# Side-chain changes in a minibinder directed at an actinomycete hydrolase

The target was a putative hydrolase from Actinomycetes, possibly represented here by a single domain. Its binding site comprised a patch of strands and the adjoining loops.

Target sequence: MKIVQAASAVIVDTDGRVLLIKRGHEPQKGKWSVPGGRVEAGETPGQAAVREVAEETGLQVVVGEQLWTATVPFEDERLYEVHDFAATVLGGELHSGDDADDARWVAPAELDTLPLATGLRERLRTAGIG

Starting 67-residue minibinder: QRRRLTEEEIERIVKELMKSEAYQRLERRGAPRLYNNLKWAAKGLANQGKTPEEIKEILRAFLRRQQ

The two are predicted to dock like this:
Amino acid sequence: MKIVQAASAVIVDTDGRVLLIKRGHEPQKGKWSVPGGRVEAGETPGQAAVREVAEETGLQVVVGEQLWTATVPFEDERLYEVHDFAATVLGGELHSGDDADDARWVAPAELDTLPLATGLRERLRTAGIG
Amino acid sequence: QRRRLTEEEIERIVKELMKSEAYQRLERRGAPRLYNNLKWAAKGLANQGKTPEEIKEILRAFLRRQQ
């Protein structure tokens, strides 16, 4: 089993909305999750979360505490260890690129109706979000 | 000797920001995560090695942009 380090950002605005992206690839294609990606050489998981948010959404965030670590099995006997950080937007403007449906600020009430990645709703609730 | 900011020092920074006009205006408009977001951001900036004054300057600017 090969362990791959990844990081994501749980970005919450002052109104309590959470920034979610719609997954375009397996696993869980079509489910909404938090932005993130693989940790690259020379960076910490927190730095990776900041970089991935900028690349995927155009937003500049600062990450705070790590809220949880999720383990996600993937093809070829890889195991993604995903470090999820609390994050606050300090700048930038949300861009979904050419695909405006891929990133959304999701209100707390809507978190219970959107098809979220497995385990995400419970983790958000445990962290006091939504 | 370099020291990191304590939780008490971070809380003091956030409380000072809460006295600002920008914060109070947002609070009056209903911003339920405002305090928590500032606390998260202050702690994150402290973890990056920012000084209390740098943190306050950055977050005051952030609050003004939220208007």

Initially, binder loop residues 31–33 lay against target Val12, Thr14, Asp15 and Gly16. Binder helix 3 crossed the strands, setting Trp40 among target Val12, Leu67, Ala86, Ala87 and Ile129, while Phe62 of helix 4 rested on target Thr88 and Leu90.

Each trial modified the best design so far, termed the parent. All structures and outcomes were computed predictions, and none was confirmed by experiment.

## Arg33Leu + Leu59Phe

The Arg33Leu + Leu59Phe variant was predicted to be a far weaker binder than the parent. Binder Arg33 had contacted target Val12, Thr14 and Gly16, sharing a backbone hydrogen bond with Thr14, whereas Leu59 in helix 4 only grazed target Leu90. The variant could not be placed reliably, and neither change could be blamed alone.

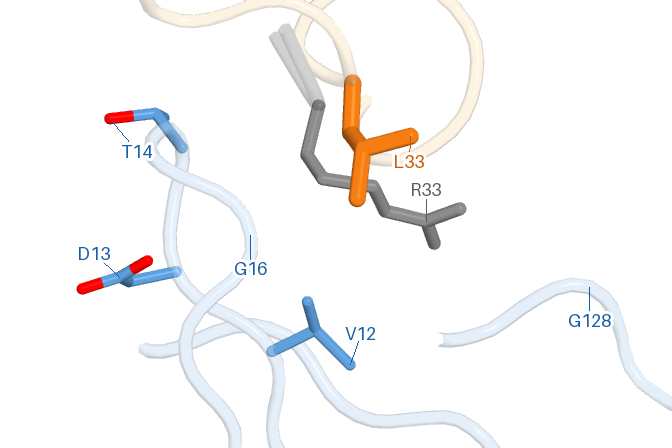
Arg33Leu, overlaid on the parent's pose near target Val12, Thr14 and Gly16, with the old side chain gray, the new one orange and target residues blue. Each close-up shows one of several predicted models, with close polar atoms joined by dashes; the text follows the consensus of the predictions, so the two can differ.

## Pro32Ile + Leu34Ala + Leu45Arg

Modelling placed Pro32Ile + Leu34Ala + Leu45Arg far below the parent. The original residues had met target Asp15, Thr14 and Val62, respectively, and no dependable arrangement emerged without them. A looser loop, a smaller side chain beside Thr14 or a charge beside nonpolar Val62 might each have contributed.

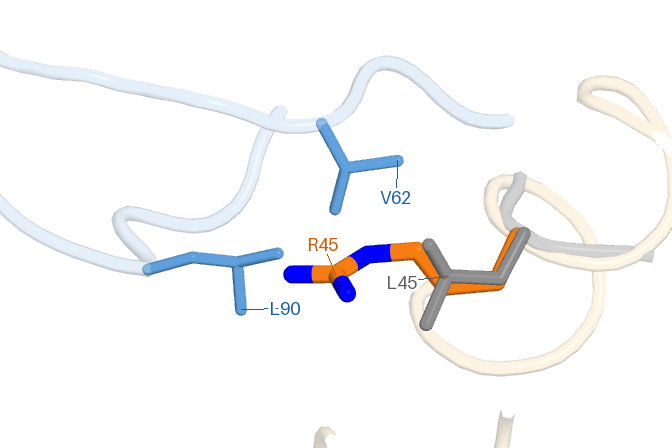
Leu45Arg, overlaid on the parent's pose near target Val62 and Leu90.

## Leu59His + Phe62Trp

Swapped into the parent, Leu59His + Phe62Trp severely impaired predicted binding. Both helix 4 positions had faced target Leu90, with Phe62 also covering target Thr88. Added polarity or bulk may have suited this patch poorly, but the variant's placement was too uncertain to tell.

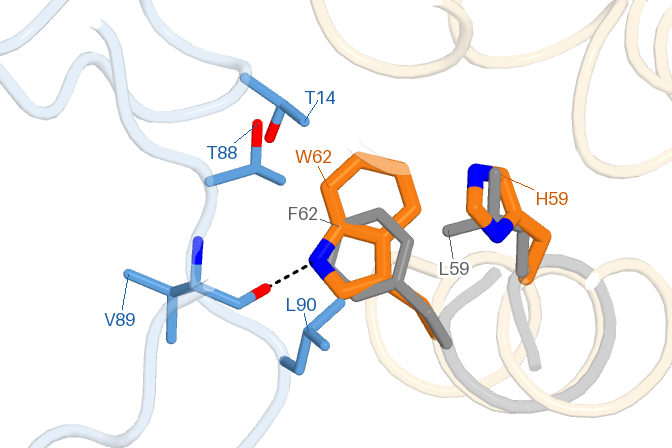
Phe62Trp and Leu59His beside target Thr14, Thr88, Val89 and Leu90.

## Ala31Val + Ile58Met + Phe62Val

Against the parent, Ala31Val + Ile58Met + Phe62Val was computed to be about equivalent and was not retained. Binder Val31 still met target Thr14, Met58 made no lasting contact, and Val62 kept target Leu90 but lost Thr88. Binder Arg33 lost its backbone bond to target Thr14, while Arg29 gained a hydrogen bond to that residue and a salt bridge to target Asp15. Gains and losses may have cancelled.

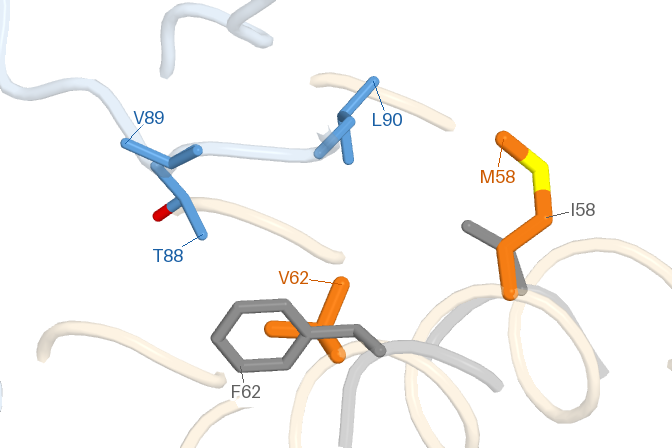
Phe62Val and Ile58Met beside target Thr88, Val89 and Leu90.

## Ala31Lys

The Ala31Lys variant was a far stronger predicted binder and became the parent. Lysine preserved the loop's contact with target Thr14 and added a salt bridge to Asp15, which alanine could not offer. Binder Arg33 also gained a hydrogen bond to the target's Gly128 backbone, and Asn37 settled against target Asp13 and Thr14. The charge pair plausibly anchored this end of the interface.

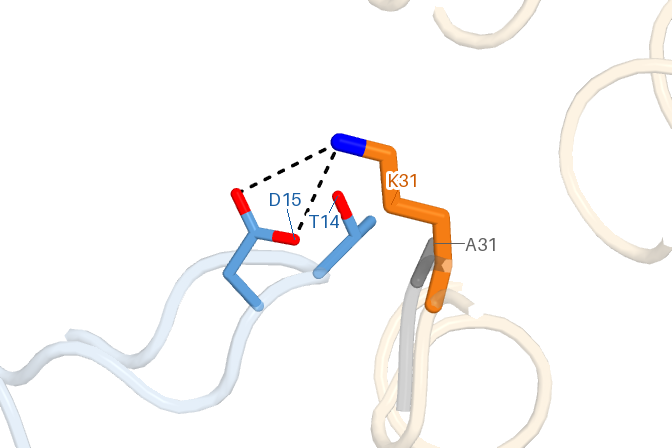
Ala31Lys beside target Thr14 and Asp15.

## Arg65Gln

The prediction put Arg65Gln below the parent. In helix 4, arginine had brushed target Leu90 and Gly91, whereas the shorter, neutral glutamine brushed only Leu90. Such faint contacts did not readily explain the decline.

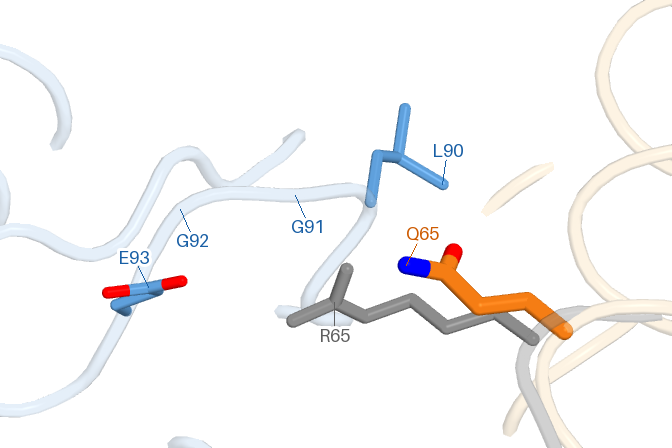
Arg65Gln near target Leu90, Gly91, Gly92 and Glu93.

## Gly44Val + Arg65Leu

Introducing Gly44Val + Arg65Leu sharply reduced modelled binding. Gly44 in helix 3 had skimmed target Val62, Val63 and Gly64, and the variant found no convincing position. A branched side chain may have crowded that strand, although the simultaneous loss of binder Arg65 could also have mattered.

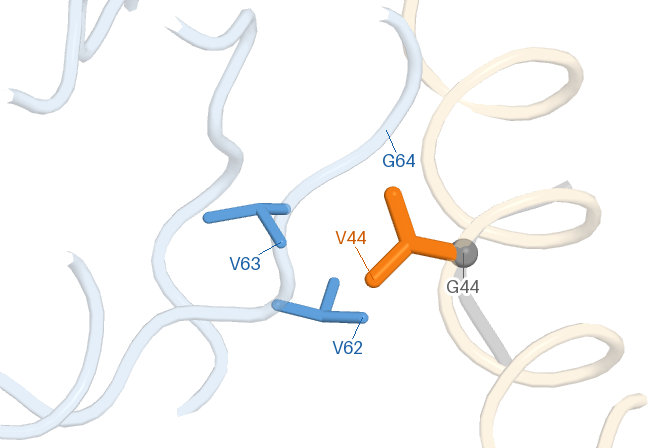
Gly44Val, overlaid on the parent's pose near target Val62, Val63 and Gly64.

## Lys43Gln + Asn47Gln

Relative to the parent, Lys43Gln + Asn47Gln was predicted to bind more strongly, and both changes were carried forward. Neither helix 3 position had a persistent contact in the parent, although Lys43 had paired with target Glu65 in the starting model. Gln43 hydrogen-bonded to the Glu65 backbone, and binder Gln47 lightly met target Val63 and Gly64. An amide suits exposed strand backbone, but the two contributions were not separated.

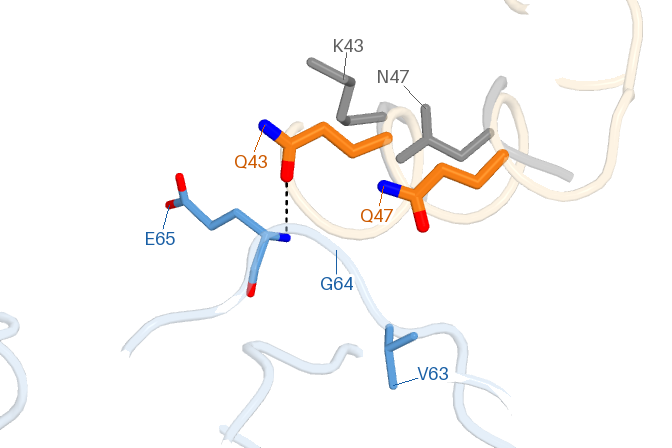
Lys43Gln and Asn47Gln beside target Val63, Gly64 and Glu65.

## Trp40Asp

The Trp40Asp variant was a weaker predicted binder than the parent. Tryptophan had covered target Val12 and Ala86 and hydrogen-bonded to Glu65. With aspartate, the binder adopted a different pose in which position 40 met the target's Gln47. A small acid was probably ill suited to a nonpolar patch bordered by glutamate.

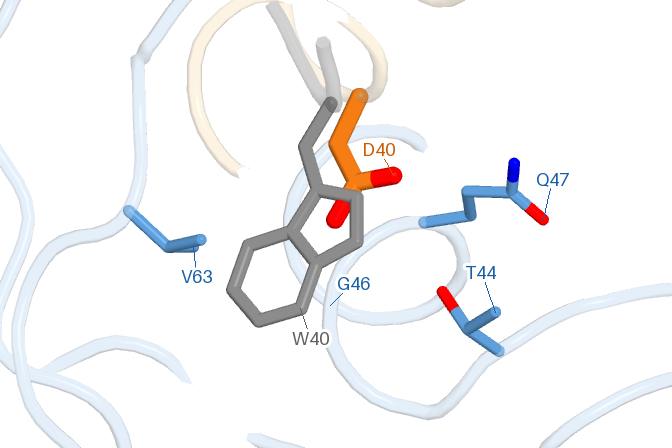
Trp40Asp, with the parent overlaid on the new pose, near target Thr44, Gly46, Gln47 and Val63.

## Arg65Phe

Computation ranked Arg65Phe far below the parent. In this parent, binder Arg65 hydrogen-bonded to the backbone of target Leu90. Phenylalanine, whose side chain cannot donate such a bond, only grazed target Gly91 and Gly92, and binder Gln43 lost its bond to target Glu65. Together with the glutamine result, this suggested that position 65 benefited from both reach and a hydrogen-bond donor.

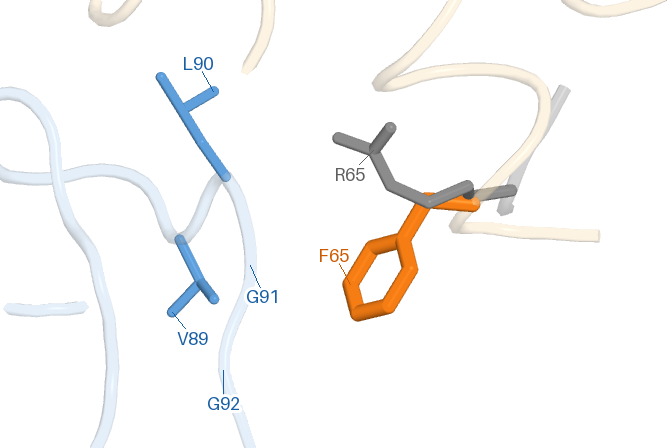
Arg65Phe near target Val89, Leu90, Gly91 and Gly92.

## Gln43Arg

Placed in the parent, Gln43Arg impaired predicted binding. A salt bridge with target Glu65 replaced the hydrogen bond to its backbone. Binder Trp40 gained nonpolar contacts, but Arg33 lost its bond to target Gly128, and Asn37 fitted less closely against target Asp13 and Thr88. As with the earlier lysine, a positive charge seemed less useful here than a neutral amide.

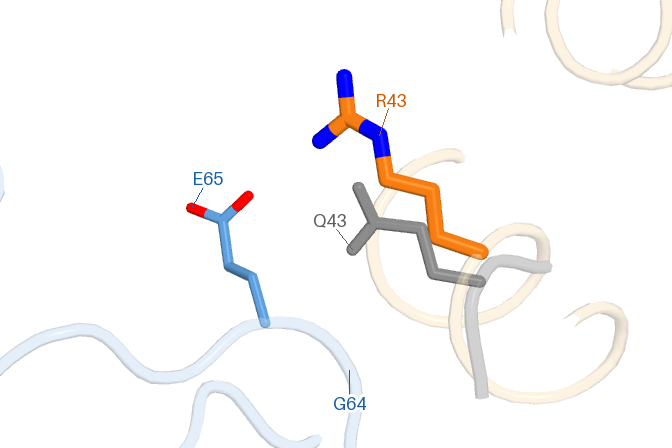
Gln43Arg beside target Gly64 and Glu65.

## Arg33His

Compared with the parent, Arg33His was modelled as stronger and was adopted. Histidine kept the contacts with target Val12, Thr14 and Gly16, including the backbone bond, and exchanged the Gly128 hydrogen bond for contact with Ile129. Elsewhere, binder Lys39 formed a salt bridge with target Glu65, and Asn37 gained a hydrogen bond to target Thr88. The compact polar ring may have seated the loop more favorably.

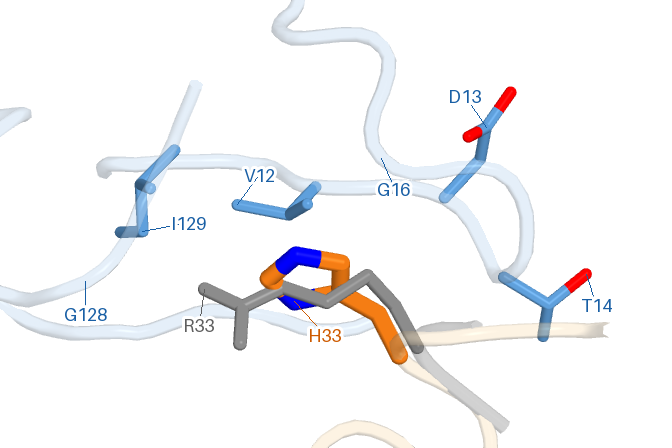
Arg33His among target Val12, Thr14, Gly16, Gly128 and Ile129.

## Leu38Val

The Leu38Val variant was predicted to bind about as well as the parent and was not kept. Neither side chain at this helix 3 position engaged the target steadily, which probably explained the tolerance.

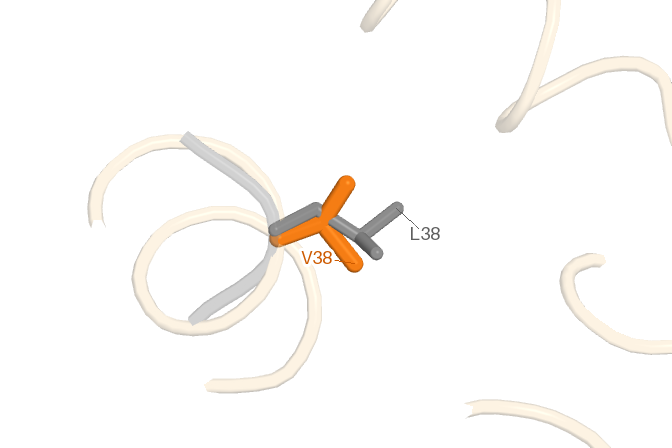
Leu38Val, with no target residue close enough to be drawn.

## Pro32Arg

Modelling placed Pro32Arg far below the parent. Proline had rested against target Asp15, whereas arginine made a backbone hydrogen bond with Thr14. Binder His33 no longer nestled against target Thr14 and Ile129, and Asn37 lost its bond to the target's Asp13 backbone. Removing proline's constraint may have rearranged the loop at its neighbors' expense.

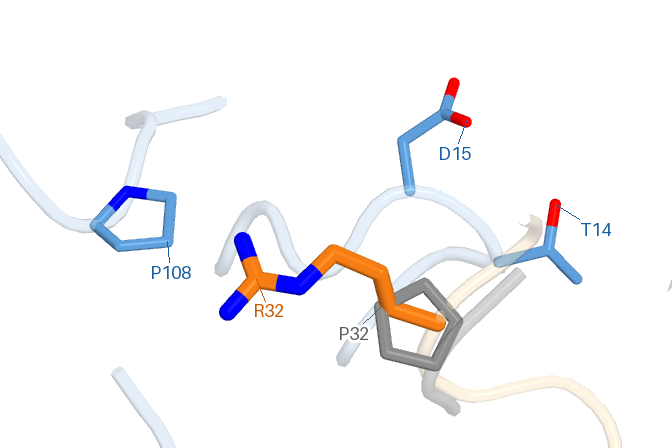
Pro32Arg near target Thr14, Asp15 and Pro108.

## Arg4Leu

Swapping in Arg4Leu left predicted binding essentially unaltered, and the parent was retained. This loop position near the binder's amino terminus made no sustained target contact, whether charged or nonpolar.

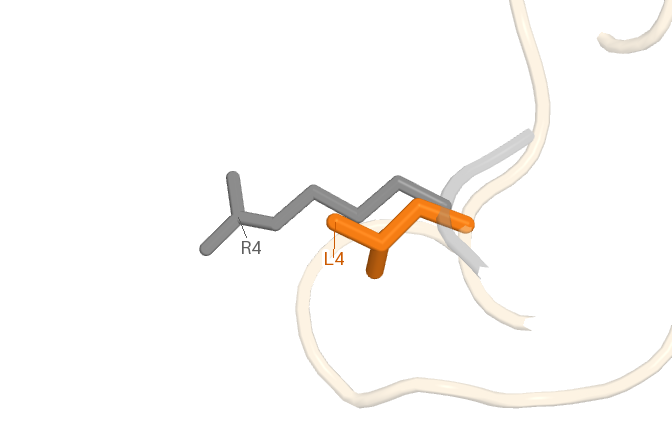
Arg4Leu, with no target residue within drawing range.

## Thr51Ser

Against the parent, Thr51Ser was computed to be roughly equivalent and was set aside. It removed a methyl group from a binder loop residue that engaged the target steadily in neither model.

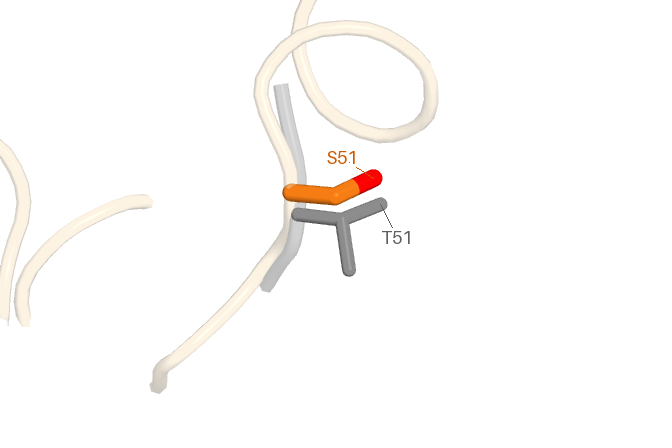
Thr51Ser, with no target residue near enough to be shown.

## Pro32Arg + Leu34Val + Asn37Pro

The Pro32Arg + Leu34Val + Asn37Pro variant was a stronger predicted binder than the parent and was retained. Arg32 had no stable target contact, while Val34 sat against target Thr14, which leucine had only brushed in the parent. Pro37 gave up asparagine's hydrogen bonds to the target's Val12 and Asp13 backbone, yet kept contact with Thr14 and its own backbone bond to target Thr88.

Binder Lys31 gained a hydrogen bond to target Thr14, and Trp40 reached target Ile129. His33 met target Asp15 but lost Val12, Ile129 and its backbone bond to Thr14. Since Pro32Arg alone had been strongly unfavorable, its effect evidently depended on its neighbors. Proline early in helix 3 may have restored local rigidity, but neither it nor Val34 was tested alone.

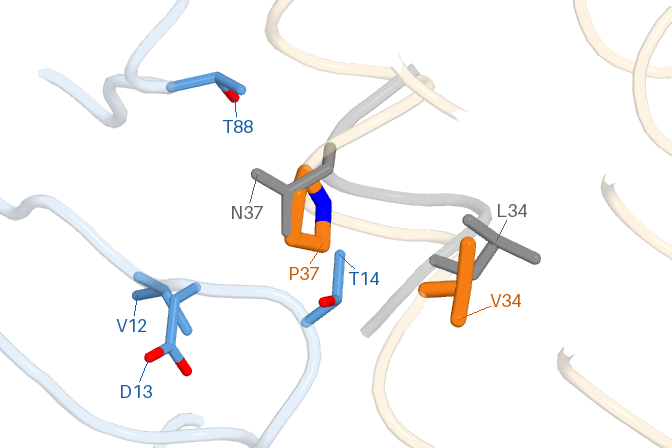
Asn37Pro and Leu34Val beside target Val12, Asp13, Thr14 and Thr88.

## The resulting design and the target's preferences

The best design carried Ala31Lys + Pro32Arg + Arg33His + Leu34Val + Asn37Pro + Lys43Gln + Asn47Gln. Its interface was confidently modelled, and its predicted binding was far better than that of the starting design.

Final sequence: QRRRLTEEEIERIVKELMKSEAYQRLERRGKRHVYNPLKWAAQGLAQQGKTPEEIKEILRAFLRRQQ

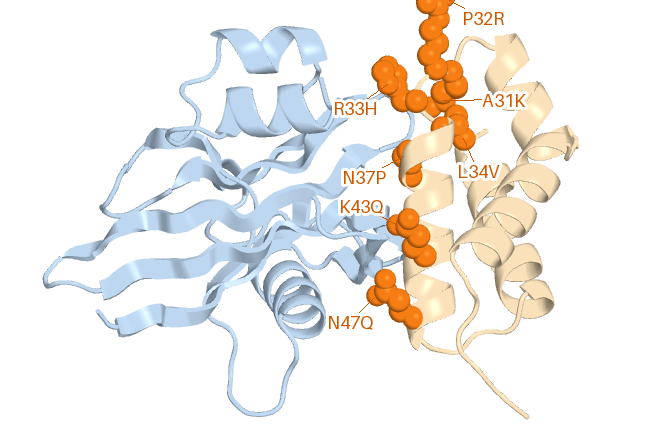
The final complex, with the target pale blue, the binder pale orange and side chains differing from the start as orange spheres.

The predictions favored a binder that surrounded target Thr14 and Asp15, with a positive lysine at position 31, a compact polar histidine at 33, and Val34 and Pro37 introduced together with Arg32. Across the strands, they favored a large aromatic at 40 over target Val12, Ala86 and Ile129, and a neutral amide at 43 bonded to the backbone of target Glu65, whose charge was met by binder Lys39. Near target Leu90, the preferred design kept a hydrophobic residue at 62 and a long hydrogen-bond donor, arginine, at 65.

The predictions disfavored aspartate at 40, arginine at 43, the tested replacements of Arg65, and Pro32Arg on its own. Leucine at 33, valine at 44, arginine at 45, rings at 59 and tryptophan at 62 also warranted caution, although each fared poorly only in combination with other changes. The changes at 4, 38 and 51, which lacked steady target contacts, offered no predicted advantage.